The target is an RNA-binding protein from the Terrabacteria group.

Target sequence, whose residues take no prefix: MYLNNEPFQRVKAQTKKIELRLYDEKRQLLKENDFIEFTNRTTLEKITVQIIRLHRYTNFEELYKYFDKISIGYDESDTAHYQDMEQYYSMEEQEKYGVIGIEIELICERANT

Starting antibody Fv, with heavy (H:) and light (L:) chains each numbered sequentially: VH: QVQLVQSGAEMKKPGSSVKVSCKASGGTSDYYRIDWVRQAPGQGLEWMGGINAITGIAKYAEKFQGRLTITADRATNTAYMELSSLRFEDTAIYYCARADTDTGNPGYFDYWGQGTLVTVSS VL: DIVMTQSPLSLPVTPGEPASISCRSNQSRPPGAGEDPLNWYLQRPGQSPQVLIYFASNRFPGVPDRFSGSGSGTDFTLKISRVEAEDVGVYYCMQNYYQIFTFGPGTKVDIK

Predicted starting complex, target first:
């Protein structure tokens, strides 16, 4: 899976613990204890995480009620709004598929040098 | 390598409709959107709308709402635009463009089709 | 309504000299976005547009390093450190705001 540089660095720093996605066909195949390799879209650096838990909701409005903003990838200076996720997934898409919070733990064996 | 191949040029009368196809090939991900961008002679680029290839959900620029329909066929990796009630000012090159949707971030157009000239004349 | 502007609209250049193109939007990035969704395209004469820079500052693979992007918020700049003959064409900035895409008017770069 790919991440942009900012989210990637926050996963690597272990402050972002929840990845947010549409519950599309690809995400429906995920299982607890699976490993995900994230690739930084800009640097091509790779990190490996393990899925700890899968958190399914109807939409991001519901999801945002259960997680603090840092864990889902905001910075301390940000104001988190569930509507921010509409830049990626329209409300129509969320209503059709639902959404998923993928709880992850960093498993760092090596980084790209 | 991703390629977008569009259908050929069209000659149309005012009041008619045109349907342009865009076939995507060579990608490693099925998670993309196809957007349509037109360019009138001597003018800049104008975004018209786009469709997510997986969800089948389209968005339209307000200007084209009601005249533009965008569809996709997952079996053939082909997107279509249909513009109805054609006017002389709809004469343009119509491009399709691809954006990756699997990154969980707003897209940009990484690959473009060759363009389809649509000429509206009496 | 999002309004994108570019300056200059026409830029005659001498080969080997630097070039700079400005882009301004009346709309900053969406709240909570990790990156500025401002992208740069080149359309060479008779060709389809091609991406140069994505998310304000990232070069697309294969784009020469003489191209660089900078800026944030509402003000962005594309620079060409040493213009080459193949760099002739129209440069567009584009903003993505909640999956609504808006192009700037374009900057025509031409050799003097």

All structures and binding effects described here are computed predictions, not measurements.

What happens when H:Asp102 goes to Asn and H:Tyr108 to Ser? The aspartate forms salt bridges with the target's Lys26 and Arg27 and a backbone hydrogen bond to Arg21, while the tyrosine grazes Arg41. The pair is predicted to be very harmful, and no reliable binding pose emerges. Removing a negative charge beside two basic residues is a plausible cause, though the serine may contribute.

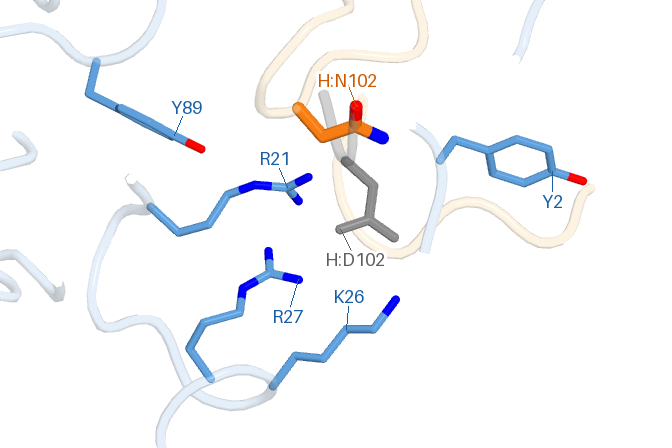
H:Asp102 to Asn, laid onto the earlier pose near Arg21, Lys26 and Arg27, with the old side chain gray, the new one orange and target residues blue. Here and below, any dashes link polar atoms that lie close in one sampled model; the text goes by what most predictions agree on, which may be fewer bonds.

How about H:Asp102 to Glu, with H:Ile57 to Val, where the isoleucine rests against Glu92 and Glu93? This mutant is predicted to be helpful and becomes the baseline. Valine keeps both contacts, and glutamate holds Arg21 and Lys26 but loses Arg27. Elsewhere, L:Pro31 gains a backbone hydrogen bond to Gln87 and L:Phe55 meets Arg41. Keeping the charge probably suits this basic patch, but neither edit can be credited alone.

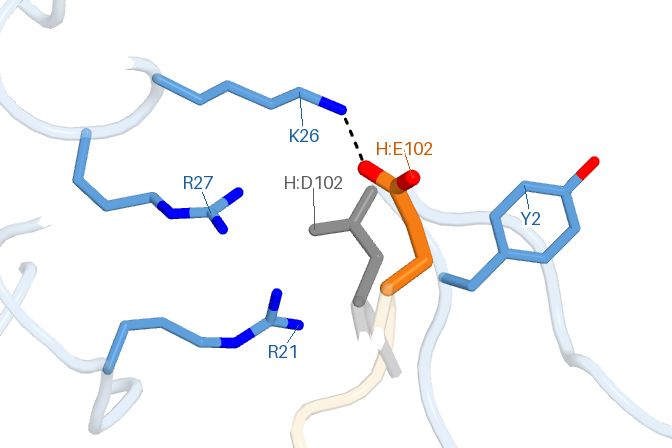
H:Asp102 to Glu, with Tyr2, Arg21, Lys26 and Arg27.

What does H:Gly104 to Val do, where glycine only brushes Tyr88 and Tyr89? The edit is predicted to be harmful. Valine presses against both rings and Arg21, but H:Asn105 and L:Phe55 lose their contacts with Arg41. A branched side chain may push this loop out of position.

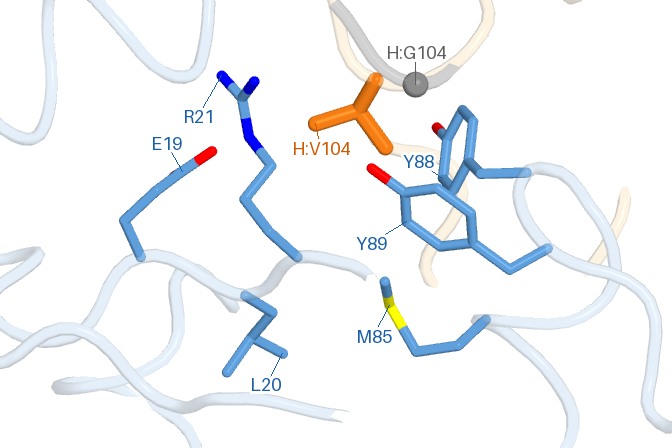
H:Gly104 to Val, with Arg21, Tyr88 and Tyr89.

What follows from L:Glu35 to His, given that the glutamate hydrogen-bonds to the backbone of Asn5? The swap is predicted to be harmless, with no gain to displace the baseline. Histidine loses that bond and only skims Asn4 and Glu6, suggesting that the bond contributes little.

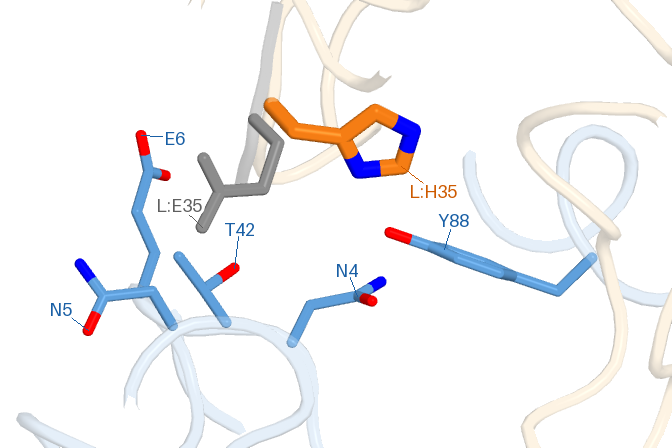
L:Glu35 to His, with Asn4, Asn5 and Glu6.

How does the design take H:Tyr31 to Arg plus H:Asn52 to Ile? The tyrosine lies against Asp24 and Lys26 and bonds to the latter's backbone; the asparagine hydrogen-bonds to Glu93. Together the edits are predicted to be severely harmful. Arginine turns to Tyr89 and a salt bridge with Glu93, while isoleucine hardly reaches Glu93. The new bridge apparently cannot repay the lost packing and hydrogen bonds.

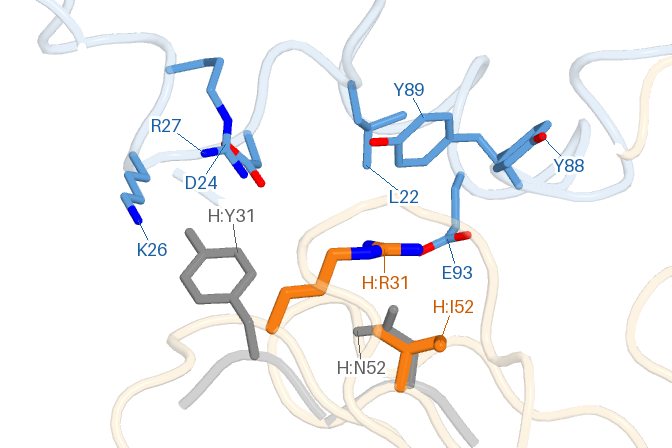
H:Tyr31 to Arg and H:Asn52 to Ile, with Asp24, Lys26, Tyr89 and Glu93.

What if H:Gly104, still brushing the two tyrosines, goes to Ser, and L:Tyr54, a framework residue grazing Arg41 and Thr42, to Trp? This combination is predicted to be harmless but no improvement, and is not kept. Serine makes only glancing contacts, while tryptophan settles against Arg41 and Thr42. Serine may be small enough to fit where valine intrudes.

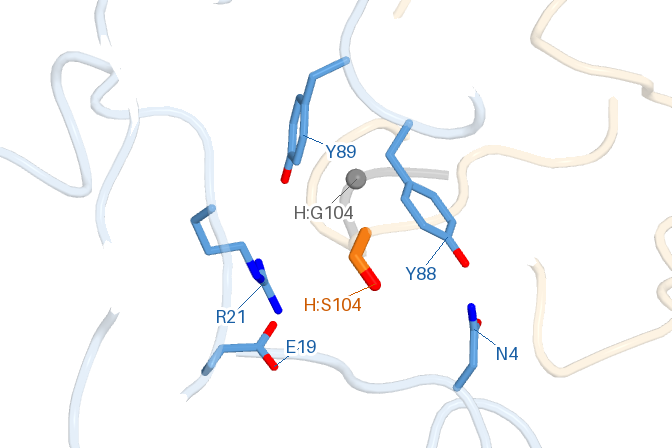
H:Gly104 to Ser, with Asn4, Glu19, Arg21, Tyr88 and Tyr89.

What comes of H:Thr55 to Met? The threonine hydrogen-bonds to Glu93, sits against Glu93 and Tyr97, and bonds through its backbone to Lys96. Methionine is predicted to be very harmful. It additionally reaches Leu22 and Asp24, but the Glu93 bond disappears, as does the backbone bond from H:Ile54 to Tyr97. A short side chain bearing a hydroxyl seems to matter more than extra surface.

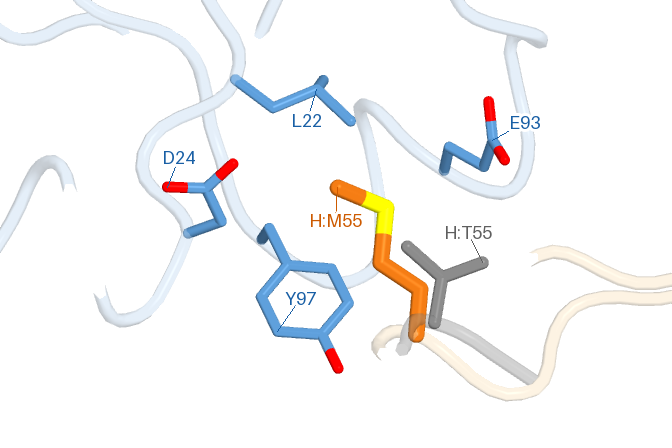
H:Thr55 to Met, with Leu22, Asp24, Glu93 and Tyr97.

How do H:Gly104 to Glu and L:Tyr98 to Trp fare, replacing the same lightly touching glycine and a ring that leans on Glu86 and Gln87? The mutant is predicted to be strongly harmful. No trustworthy pose remains to explain why. Crowding at H:104 would agree with the valine result, but the larger ring could also be responsible.

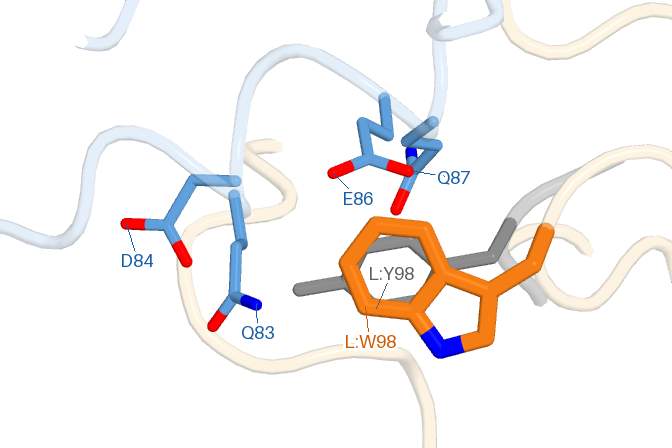
L:Tyr98 to Trp, with Gln83, Asp84, Glu86 and Gln87.

What about H:Tyr31 to Asn with H:Asn105 to Glu? The tyrosine still holds Asp24 and Lys26, while the original asparagine contacts Tyr88 and bonds through its backbone to Arg41. These edits are predicted to be harmful. H:Asn31 scarcely meets Asp24, and H:Glu105 trades its predecessor's contacts for a hydrogen bond to Asn4. H:Asp30 gains a salt bridge with Lys26, but that seems insufficient to offset the lost packing.

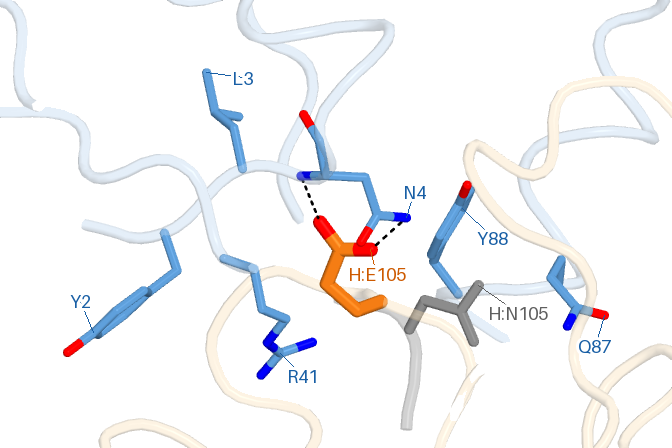
H:Asn105 to Glu, with Asn4, Arg41 and Tyr88.

What is the effect of L:Gly32 to Ile and L:Pro37 to Tyr? The glycine lightly touches Tyr74, Gln87 and Tyr88, and the proline has no lasting target contact. Predicted to be very helpful, this mutant becomes the baseline. Isoleucine nestles against Tyr74 and Asp84 and makes a backbone hydrogen bond to Tyr88. The new tyrosine and the backbone of L:Ala33 both bond to Asn4. Together, the edits probably let this first light-chain loop fill unused space.

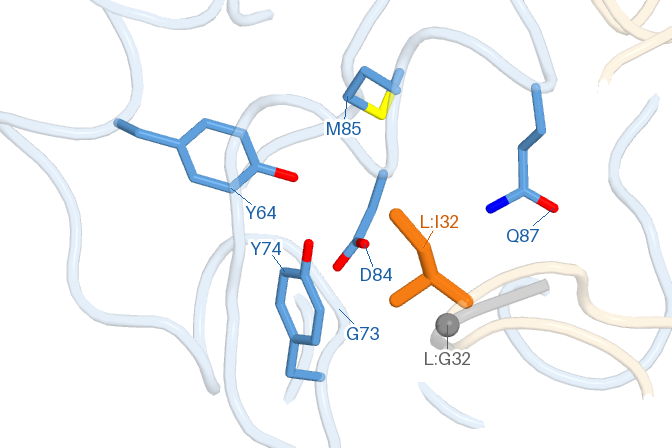
L:Gly32 to Ile, with Tyr74, Asp84 and Gln87.

Where does H:Asn52 to Arg lead, now that the asparagine only grazes Glu93? Arginine is predicted to be helpful and joins the baseline. It forms a salt bridge with Glu93, lies against Tyr89 and hydrogen-bonds to the backbone of Tyr88, a partner that L:Gln99 loses. Its reach and positive charge likely suit this acidic, aromatic site.

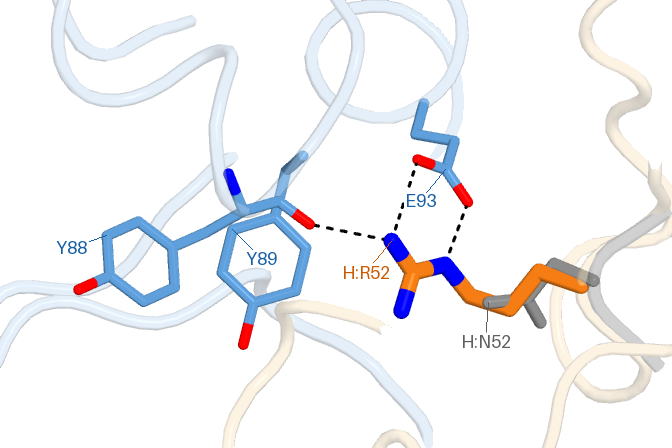
H:Asn52 to Arg, with Tyr88, Tyr89 and Glu93.

And L:Tyr37 to Trp, where the tyrosine hydrogen-bonds to Asn4? The edit is predicted to be harmless, without benefit, so tyrosine stays. Tryptophan gives up that bond and rests on Gln87, while H:Thr103 picks up a bond to Asn4. Either large ring appears able to serve here.

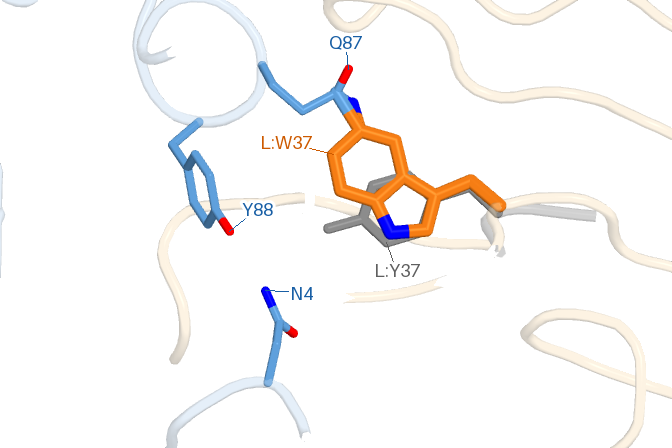
L:Tyr37 to Trp, with Asn4, Gln87 and Tyr88.

What results from H:Ile54 to Leu alongside L:Pro31 to Phe? The isoleucine contacts Asp24 and bonds through its backbone to Tyr97; the proline fits against Tyr74 and Asp78, with a backbone bond to Gln87. The pair is predicted to be highly harmful. Leucine preserves its contacts, but phenylalanine keeps only faint ones, and two heavy-chain bonds to Arg41 vanish. Losing proline's compact, rigid shape is the likelier cause, though it is not tested alone.

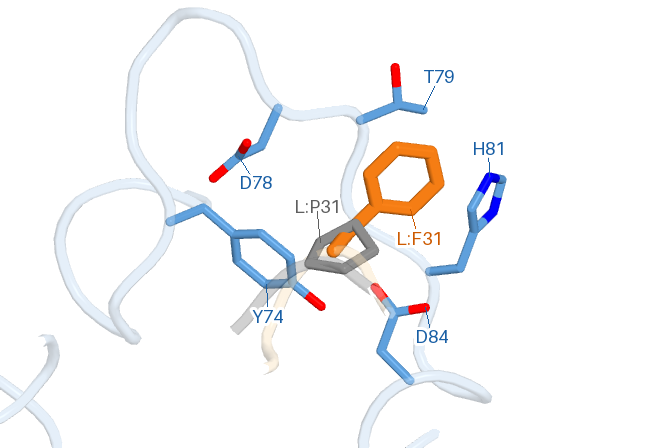
L:Pro31 to Phe, with Tyr74, Asp78, Thr79, His81 and Asp84.

How does the baseline respond to H:Asp100 to Arg and L:Tyr54 to Lys? The aspartate bonds through its backbone to Arg41, and the tyrosine skims Thr42. This mutant is predicted to be very harmful and yields no dependable pose. Both edits add positive charge near Arg41, so repulsion is a reasonable guess.

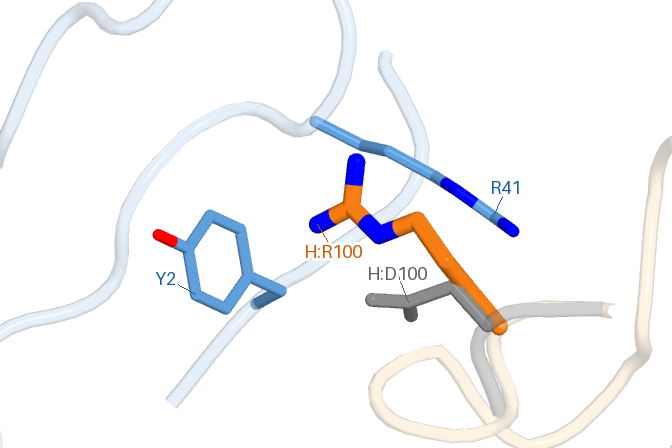
H:Asp100 to Arg, laid onto the earlier pose near Tyr2 and Arg41.

The best design carries H:Asn52 to Arg, H:Ile57 to Val, H:Asp102 to Glu, L:Gly32 to Ile and L:Pro37 to Tyr. It is predicted to bind far better than the start, with a confidently modelled interface.

Final sequence: VH: QVQLVQSGAEMKKPGSSVKVSCKASGGTSDYYRIDWVRQAPGQGLEWMGGIRAITGVAKYAEKFQGRLTITADRATNTAYMELSSLRFEDTAIYYCARADTETGNPGYFDYWGQGTLVTVSS VL: DIVMTQSPLSLPVTPGEPASISCRSNQSRPPIAGEDYLNWYLQRPGQSPQVLIYFASNRFPGVPDRFSGSGSGTDFTLKISRVEAEDVGVYYCMQNYYQIFTFGPGTKVDIK

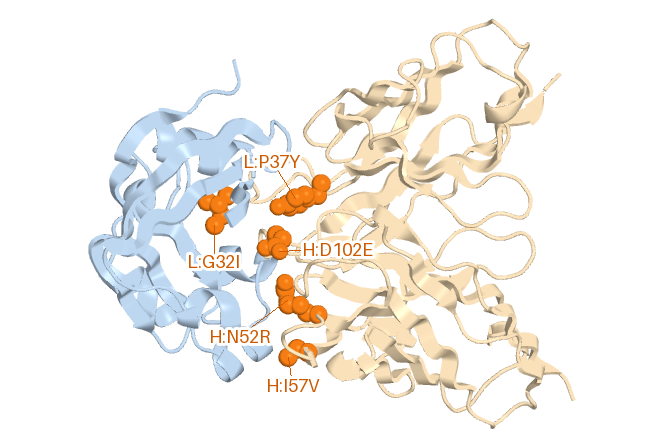
The final complex, with the target pale blue, the binder pale orange and side chains that differ from the start as orange spheres.

For this target, the predictions favor an acid at H:102 facing Lys26, and a long basic side chain at H:52 with a small hydroxyl-bearing one at H:55 around Glu93. They favor an aliphatic residue at L:32 against Tyr74, together with an aromatic at L:37. They also support keeping H:Tyr31, H:Asn105, L:Pro31 and L:Tyr98, although these are changed only in paired edits. They disfavor bulk at H:55 and H:104, added positive charge near Arg41, and extra packing gained at the cost of the heavy chain's existing hydrogen bonds.